# Side-chain swaps in a minibinder against a Lactobacillus GntR family regulator

The target was a GntR family transcriptional regulator from Lactobacillus.

Target sequence: MEFKERTAAVQVQEYLEFLIHFKKVSELPSQREISEKLQVSRNAVKHALDRLKNEGQIQAKERTGIISNRKIDINMLGMDSMTTELKNKTVKIKHLATTIEKMPGRLKDFFNAPEGLVIKIARIRFVKDIPLTYEITYFNQTDFTRLANIDFTNKSLYEVLEKEYQIKPTYGRESICCFLADKKIGSLLQVKKGTPLYQVNSFNYQDDDFPIESTTQYLLGNKFKYHFNANNIYDYQED

Starting binder: MKITPTQKAGGQRIVVELRAPDDPEHRDERLALLRETARAIMRDPSDAVDIAFAKAAANPALTFRVVSEPDDDA

Predicted structure:
């Protein structure tokens, strides 16, 4: 079958979109490799790459070549949206530390425990050895004493809770804001100080308003996109 | 200064608080930024969090908080 240069550029674009969206590669072949593999002109390859770049699907980097810009999509209203997006990836969870500390002021009302202690569990999630999220989970120490001695490496928090305590979350609330990475969190996520991160604070309950845990998560802004299915603004206020 | 677009989805109320300091020297610029961000959200409400994040990341004076809570009217 003969291909015109314009048709060849479409063929290249379709091939690259297959690599990006189906094969989910993070790094694309060079222009020369694409030209040789598909038996198309360099102009057809350049045209296809320019279109993908203009569409925001790829970017060029001087030291690493061409990379895809696909973000992990999280539905804010889904309790397990991140788990769903990550279940087809090799995920590692590193347990950094578990400490017992004085109840933080911001959690005293949530746990109804002004003089209590918390178990603080710090973990990082990796995909392909790249850190994606840093999370700190807090439990009331009196209610969850056994968690202080559990290794959470590569373990689901709620699977451990179900096993040890027969507890499942039934509802919760969360808030999301922008946090500029400090030195510590930047080092943990391998980004520079000042890098914008999603900061997510969640508060999860079992039936009868029993407070299970509060988690603070830090997520790379260039790796994640939050959304929810909404069409219209219900209310709007300026103060 | 604060602008708060609010929307409902899936039995939840989604509140987007957009804030900037009320400094007389920068008031007009920052109010324009808040209104621009709110208008972008109104045009594409499903991406409100991503829009607010992108704007705050590019404009240090802009902060936001998105809160999801059960809808009391249901």
């Amino acid at each position: 079958m003969e291909f015109k240069e314009r048709t060849a550029a479409v063929q290249v674009q379709e091939y690259l979109e297959f690599l990006i969206h189906f094969k989910k590669v993070s790094e694309l072949p060079s222009q020369r490799e694409i030209s040789e593999k598909l038996q198309v002109s360099r102009n057809a390859v350049k045209h296809a790459l320019d279109r993908l770049k203009n569409e925001g699907q790829i970017q060029a980097k001087e030291r690493t070549g061409i990379i895809s810009n696909r973000k992990i999509d999280i539905n804010m209203l889904g309790m397990d949206s991140m788990t769903t997006e990550l279940k087809n990836k090799t995920v590692k969870i590193k347990h950094l530390a578990t400490t017992i500390e004085k109840m933080p002021g911001r959690l005293k009302d949530f746990f109804n425990a002004p003089e209590g202690l918390v178990i603080k569990i710090a973990r990082i999630r990796f995909v392909k050895d790249i850190p994606l999220t840093y999370e700190i989970t807090y439990f009331n120490q009196t209610d969850f004493t056994r968690l202080a001695n559990i290794d959470f490496t590569n373990k689901s928090l709620y699977e451990v809770l179900e096993k040890e305590y027969q507890i499942k979350p039934t509802y919760g609330r969360e808030s999301i804001c922008c946090f500029l990475a400090d030195k510590k969190i930047g080092s943990l996520l391998q980004v520079k100080k000042g890098t914008p991160l999603y900061q997510v604070n969640s508060f999860n309950y079992q039936d009868d308003d029993f407070p299970i845990e509060s988690t603070t998560q830090y997520l790379l802004g260039n790796k994640f996109k939050y959304h929810f299915n909404a069409n219209n603004i219900y209310d709007y206020q300026e103060d | 200064m604060k602008i708060t677009p609010t929307q409902k989805a899936g039995g939840q109320r989604i509140v987007v608080e957009l804030r900037a300091p009320d400094d007389p020297e920068h008031r007009d610029e920052r109010l324009a930024l808040l209104r621009e961000t709110a208008r972008a959200i109104m045009r594409d409400p499903s991406d409100a969090v991503d829009i607010a994040f992108a704007k705050a990341a590019a404009n240090p004076a802009l902060t936001f908080r998105v809160v999801s809570e059960p809808d009391d009217d249901a």

All structures and outcomes below were computed from predicted interfaces, not measured.

## Helix 2 and strand 1

The first variant, Phe53→Gln in binder helix 2, came out far behind the starting design in the prediction. Phe53 had rested against target Cys178, Pro196, Leu197, Tyr198 and Gly221, and with glutamine the binder could not be placed reliably. A polar amide probably suited this largely nonpolar patch poorly.

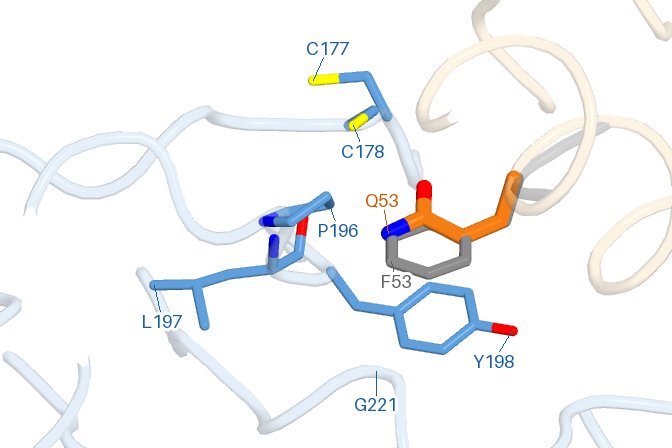
Phe53→Gln on the earlier pose, with the old side chain gray, the new one orange, and target residues including Cys178, Pro196 and Tyr198 blue. The close-ups each come from a single predicted structure, whose polar contacts are dashed; a bond that most other predictions lack is treated as absent in the text.

Val49→Lys, one helical turn away, was predicted to weaken binding greatly. Valine had contacted target Ile176, Tyr198 and Tyr226, whereas the variant gave no dependable complex. The likely cost was putting a long, charged side chain among hydrophobic ones.

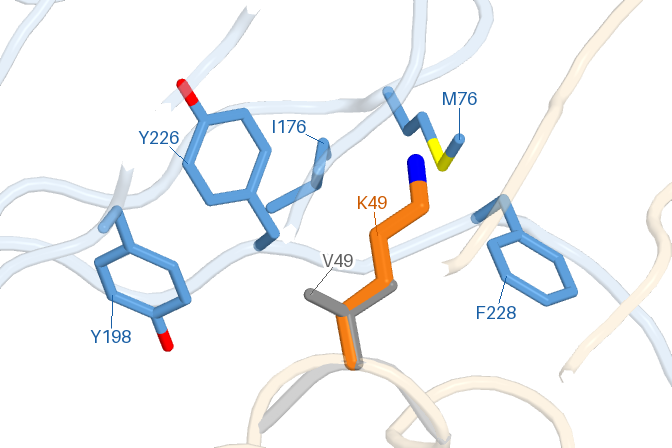
Val49→Lys on the earlier pose, near target Ile176, Tyr198 and Tyr226.

Ile3→Lys in strand 1 was inferior by the score. Isoleucine had lain against target Tyr236 and Glu238, but lysine found no lasting partner despite the acidic residues nearby. The binder shifted and its Lys2 lost hold of target Asp239, suggesting that nonpolar packing at position 3 steadied the strand.

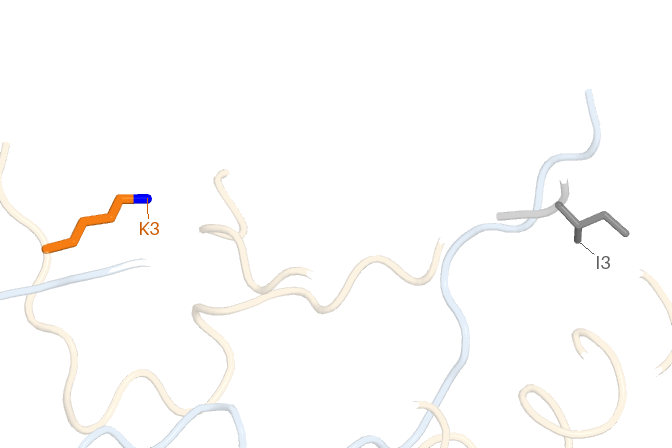
Ile3→Lys with the old binder laid onto the new pose and no target residue near enough to draw.

## The strands, helix 2 and its preceding loop

Ser46→Val in the loop, with Val66→Met and Ser68→Tyr in strand 3, was predicted to be harmful. Lacking a hydroxyl, Val46 lost serine's side-chain hydrogen bonds to the backbone of target Phe228 and Ala230. Met66 added packing against target Ile176, and Tyr68 reached target Met76 and Leu77 but gave up the backbone bond to Glu174. The added packing may not have repaid the lost bonds.

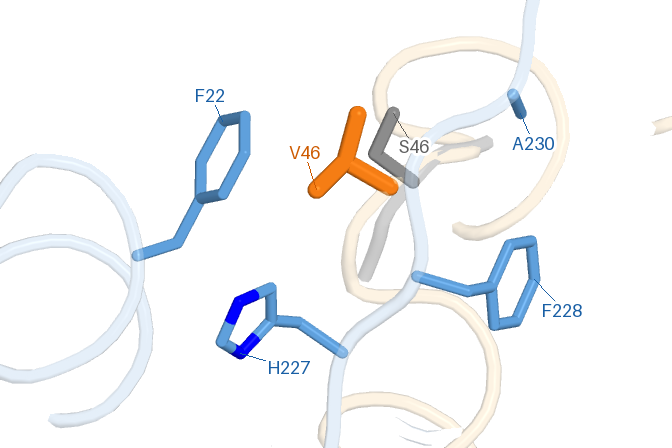
Ser46→Val with the old binder on the new pose, beside target His227, Phe228 and Ala230.

Asp47→Trp with Ser68→Lys was far inferior by the score. Asp47 had formed a salt bridge with target Lys225, and Ser68 a backbone hydrogen bond with target Glu174. No trustworthy arrangement emerged, and the effects of the two swaps could not be separated.

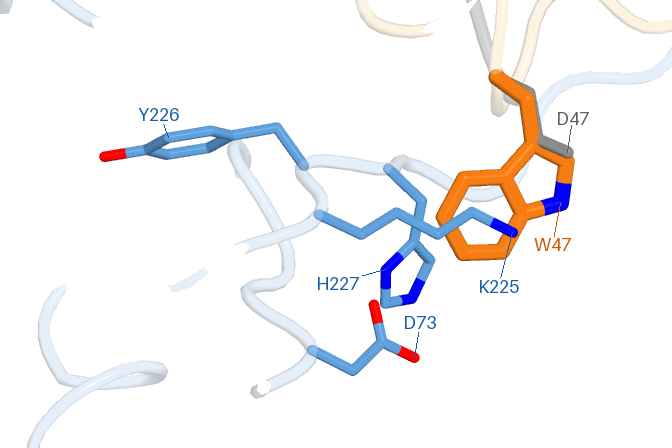
Asp47→Trp on the earlier pose, near target Lys225, Tyr226 and His227.

Pro45→Val, Val66→Phe and Ser68→Asp together were predicted to be strongly deleterious. The original residues had met target Ala230, Met76, Ile176 and Glu174, while the variant's placement was uncertain. Crowding by Phe66 or repulsion between Asp68 and target Glu174 may have contributed.

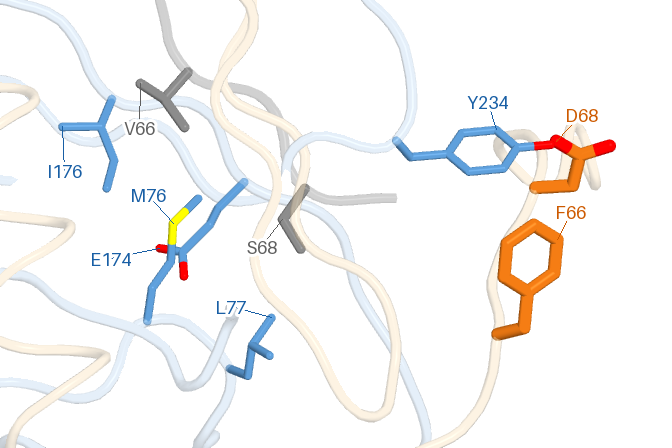
Val66→Phe and Ser68→Asp on the earlier pose, near target Met76, Glu174 and Ile176.

Phe53→Lys came out far behind the incumbent, which was still the starting design. As with glutamine, removing the ring from the target patch around Pro196 and Tyr198 left no reliable complex. Both results pointed to a need for a hydrophobic side chain here.

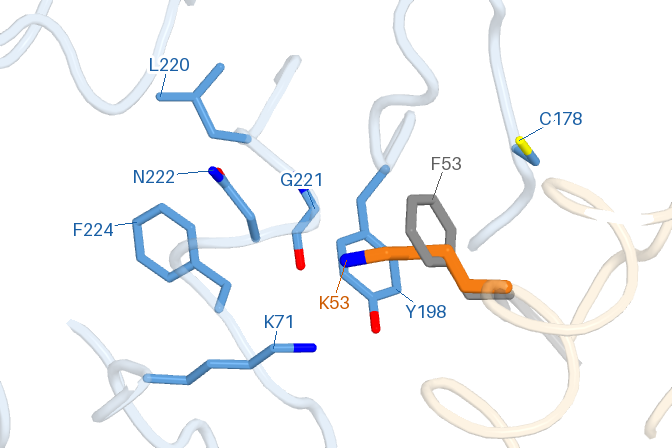
Phe53→Lys on the earlier pose, near target Cys178, Tyr198 and Gly221.

A variant combining Ile3→Tyr, Ala9→Trp and Ser68→Tyr was predicted to weaken binding. Tyr3 kept isoleucine's partners, and Trp9 engaged target Leu77 and the Asn229 backbone, which alanine had only grazed. Tyr68 this time retained the backbone bond to target Glu174 and touched Met76, but binder Val66 lost its own Met76 contact. No single swap could be blamed.

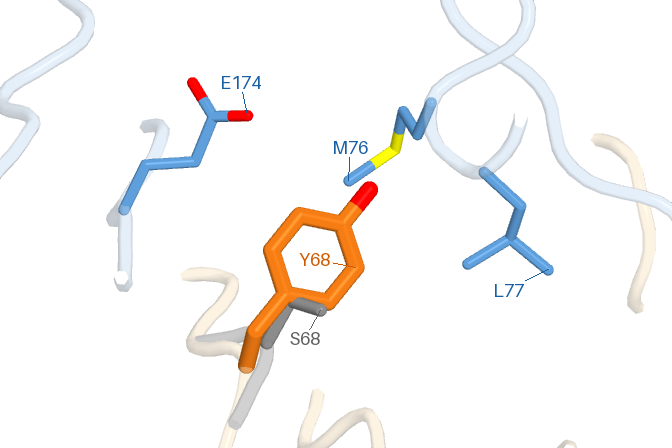
Ser68→Tyr beside target Met76, Leu77 and Glu174.

Lys2→Ala, Phe53→Met and Ser68→Met were jointly inferior by the score. Ala2 kept the backbone bond to target Asp239 but lost the salt bridge. Met53 covered the ring's patch except for target Gly221, and Met68 replaced Val66 against target Met76. Being nonpolar, methionine seemed better tolerated at position 53 than glutamine or lysine.

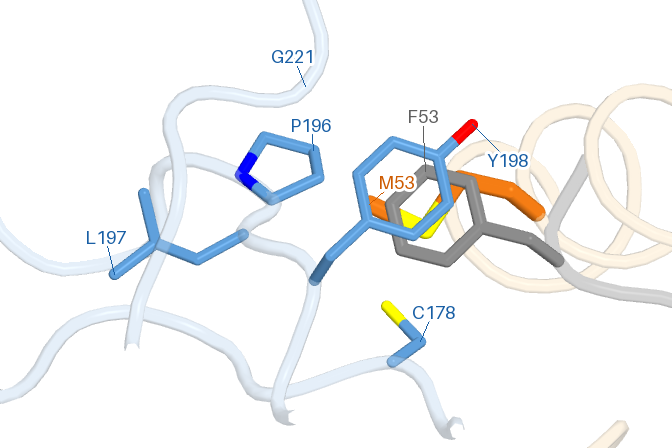
Phe53→Met among target Cys178, Pro196, Leu197, Tyr198 and Gly221.

Asp47→His in the loop was predicted to strengthen binding greatly, and this variant became the incumbent. The salt bridge to target Lys225 disappeared, and histidine only brushed target Tyr226 and His227. The contacts therefore did not explain the gain, although one possibility is that aspartate paid more for shedding water than its salt bridge returned.

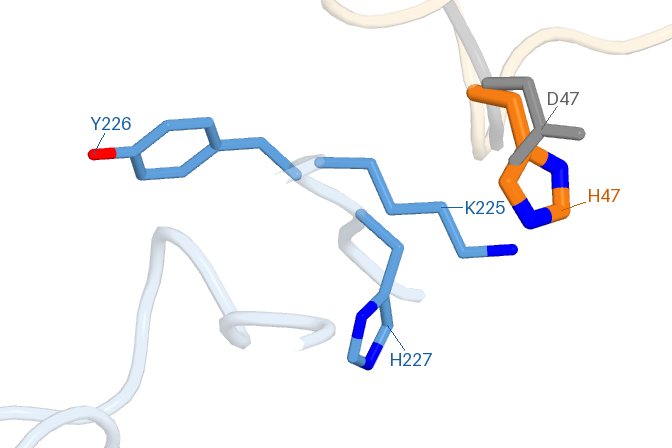
Asp47→His beside target Lys225, Tyr226 and His227.

## Strand pairing and the face of helix 2

Thr4→Asn with Ser68→Ile came out behind the new incumbent in the prediction. Both positions kept their backbone bonds, to target Gln237 and Glu174 respectively. Ile68 took over the target Met76 contact from Val66, while binder Ile14 and Arg65 lost target Leu77 and Ser175. Bulk at position 68 may have disturbed its neighbours.

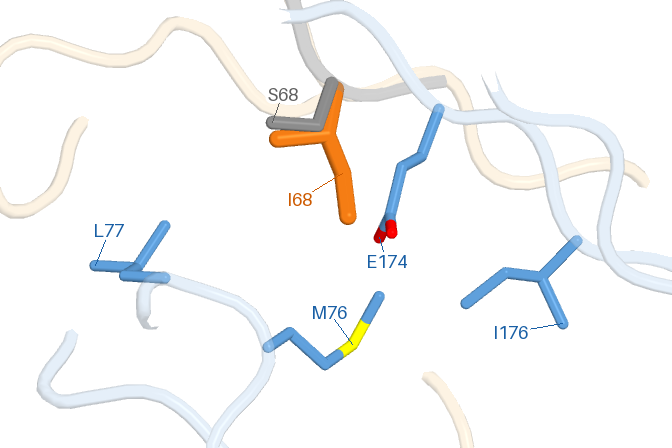
Ser68→Ile near target Met76, Leu77, Glu174 and Ile176.

Ala9→Arg with Ala57→Met was predicted to be neutral and was not kept. Position 9 moved its contact from target Ala230 to Leu77, and Met57 stayed on target Pro196. Binder Lys2 exchanged its contacts with target Asp239 for a backbone bond to Gln237, so gains and losses may have cancelled.

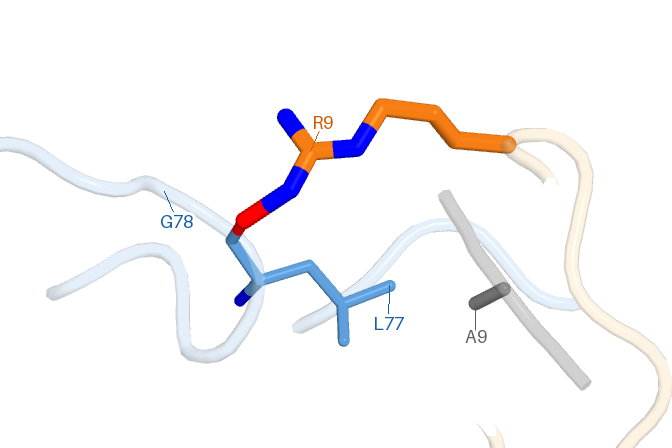
Ala9→Arg with the old binder on the new pose, beside target Leu77 and Gly78.

Lys2→Arg, Phe53→Tyr and Ser68→Pro in combination were predicted to be very harmful. Arg2 preserved the salt bridge, and Tyr53 kept the ring's contacts while adding a hydrogen bond to the target Pro196 backbone. Pro68, which has no amide hydrogen, lost the backbone bond to target Glu174, and Arg65 lost its bond to target Ser175. Disrupted pairing of strand 3 was a plausible cause, though a cost from the tyrosine hydroxyl could not be excluded.

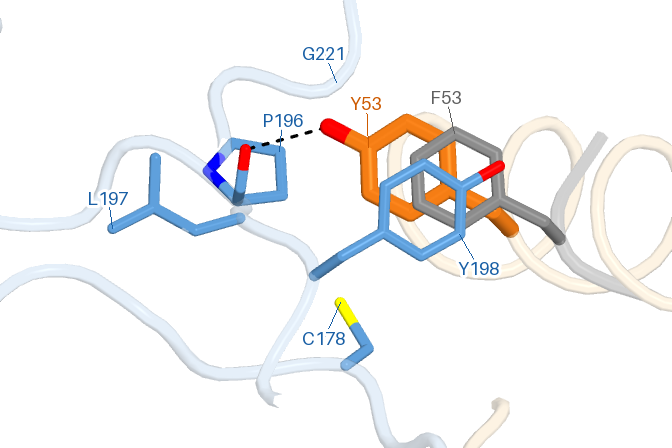
Phe53→Tyr among target Cys178, Pro196, Leu197, Tyr198 and Gly221.

The variant carrying Thr4→Gln, Gln12→Thr and Asp50→Tyr was inferior by the score. Gln4 kept its backbone bond, and Tyr50 lay against target Lys71 as well as Lys225. In strand 2, the shorter Thr12 still touched target Leu77 but no longer bonded to the Gly172 backbone. That loss, or the loss of binder Arg65's bond to target Ser175, may have mattered.

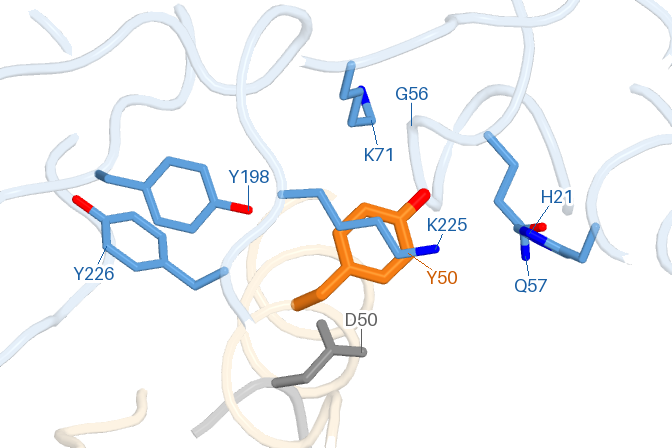
Asp50→Tyr near target Lys71, Tyr198 and Lys225.

Lys2→Arg with Ile3→Val was predicted to be harmless but no improvement, so the incumbent stayed. Arg2 maintained the salt bridge to target Asp239, and Val3 still met target Tyr236 and Glu238. Conserving the positive charge and the branched nonpolar side chain apparently sufficed.

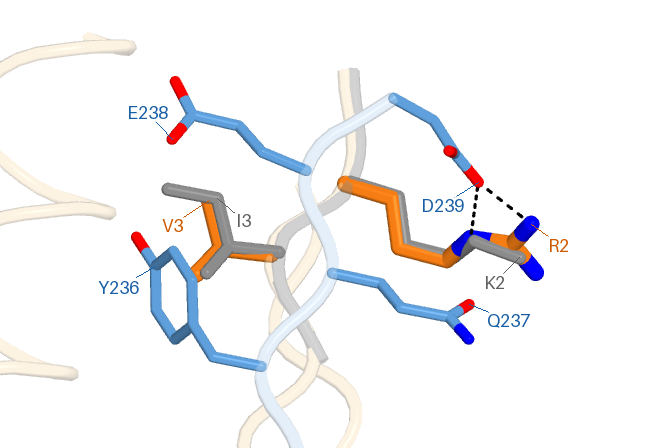
Lys2→Arg and Ile3→Val along target Tyr236 to Asp239.

## Target surfaces around Ile233 and Cys178

Pro5→Leu with Gln7→Met in strand 1 came out ahead in the prediction, and both swaps were carried forward. Leu5 lay against target Tyr236, whereas proline had touched Ile233. Met7 added target Ala230 to glutamine's partners, Phe228 and Ile233. Better hydrophobic coverage or a more regular strand without proline could account for the shared gain.

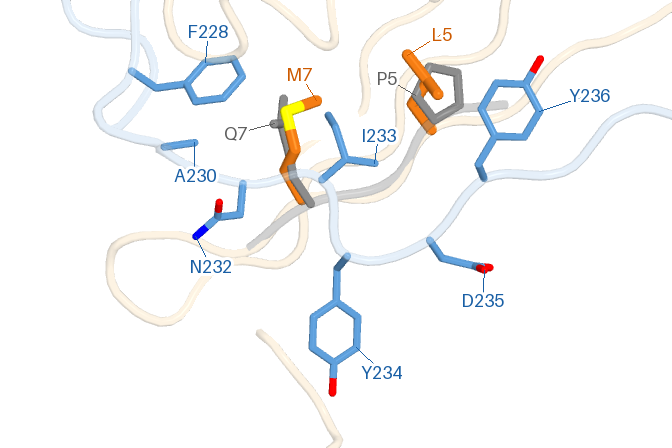
Pro5→Leu and Gln7→Met near target Phe228, Ala230, Ile233 and Tyr236.

Pro45→Tyr, Ala57→Val and Asp72→Pro together were predicted to be beneficial and entered the incumbent. Tyr45 retained target Ala230 and Ile233 while adding packing and a hydrogen bond at Asn231, whose backbone also paired with binder Lys8. Val57 remained on target Pro196, and position 72 had no persistent contact before or after. Tyr45 offered the most visible explanation, but it was not tested alone.

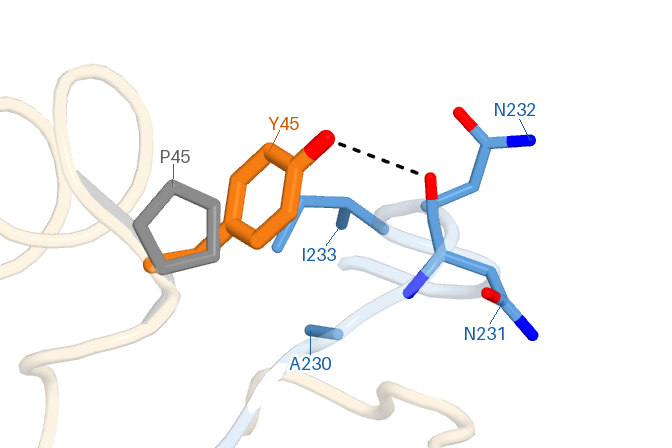
Pro45→Tyr beside target Ala230, Asn231, Asn232 and Ile233.

Phe64→Asp in strand 3 was far inferior by the score. The ring had covered target Cys177 and Cys178, and with aspartate no credible binding mode was found. A short carboxylate presumably could not replace that nonpolar surface.

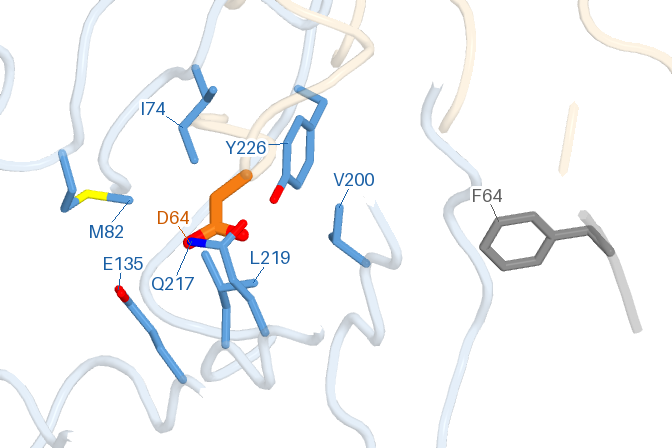
Phe64→Asp on the earlier pose, with target residues including Val200, Gln217, Leu219 and Tyr226.

## The whole interface

The best design carried Pro5→Leu, Gln7→Met, Pro45→Tyr, Asp47→His, Ala57→Val and Asp72→Pro. It came out far ahead of the start, with a confidently predicted interface.

Final binder: MKITLTMKAGGQRIVVELRAPDDPEHRDERLALLRETARAIMRDYSHAVDIAFAKAVANPALTFRVVSEPDPDA

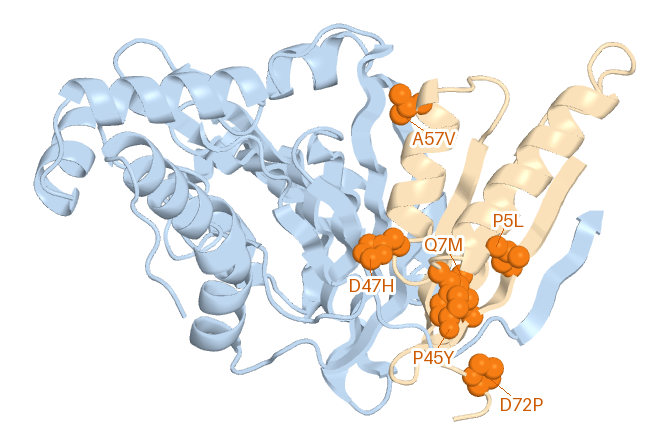
The final complex, with the target pale blue, the binder pale orange, and side chains that differ from the start as orange spheres.

The predictions favored hydrophobic anchors at binder Val49, Phe53 and Phe64, facing the target surface around Ile176, Cys178 and Tyr198. Along strand 1 they favored a branched nonpolar residue at position 3 and the Leu5 and Met7 pair, with either lysine or arginine at position 2 opposite target Asp239. In the loop, histidine was strongly preferred to aspartate at position 47, and the best design combined Tyr45 with the hydrogen-bonding Ser46. It also kept backbone pairing through strands 1 and 3.

The clearest things to avoid were polar or charged replacements for the anchors and lysine at position 3. Every variant that replaced Ser68 also fell behind, although always alongside other swaps, which made serine the cautious choice. Added contacts alone were a poor guide to predicted binding, especially when existing hydrogen bonds or neighbouring packing were lost.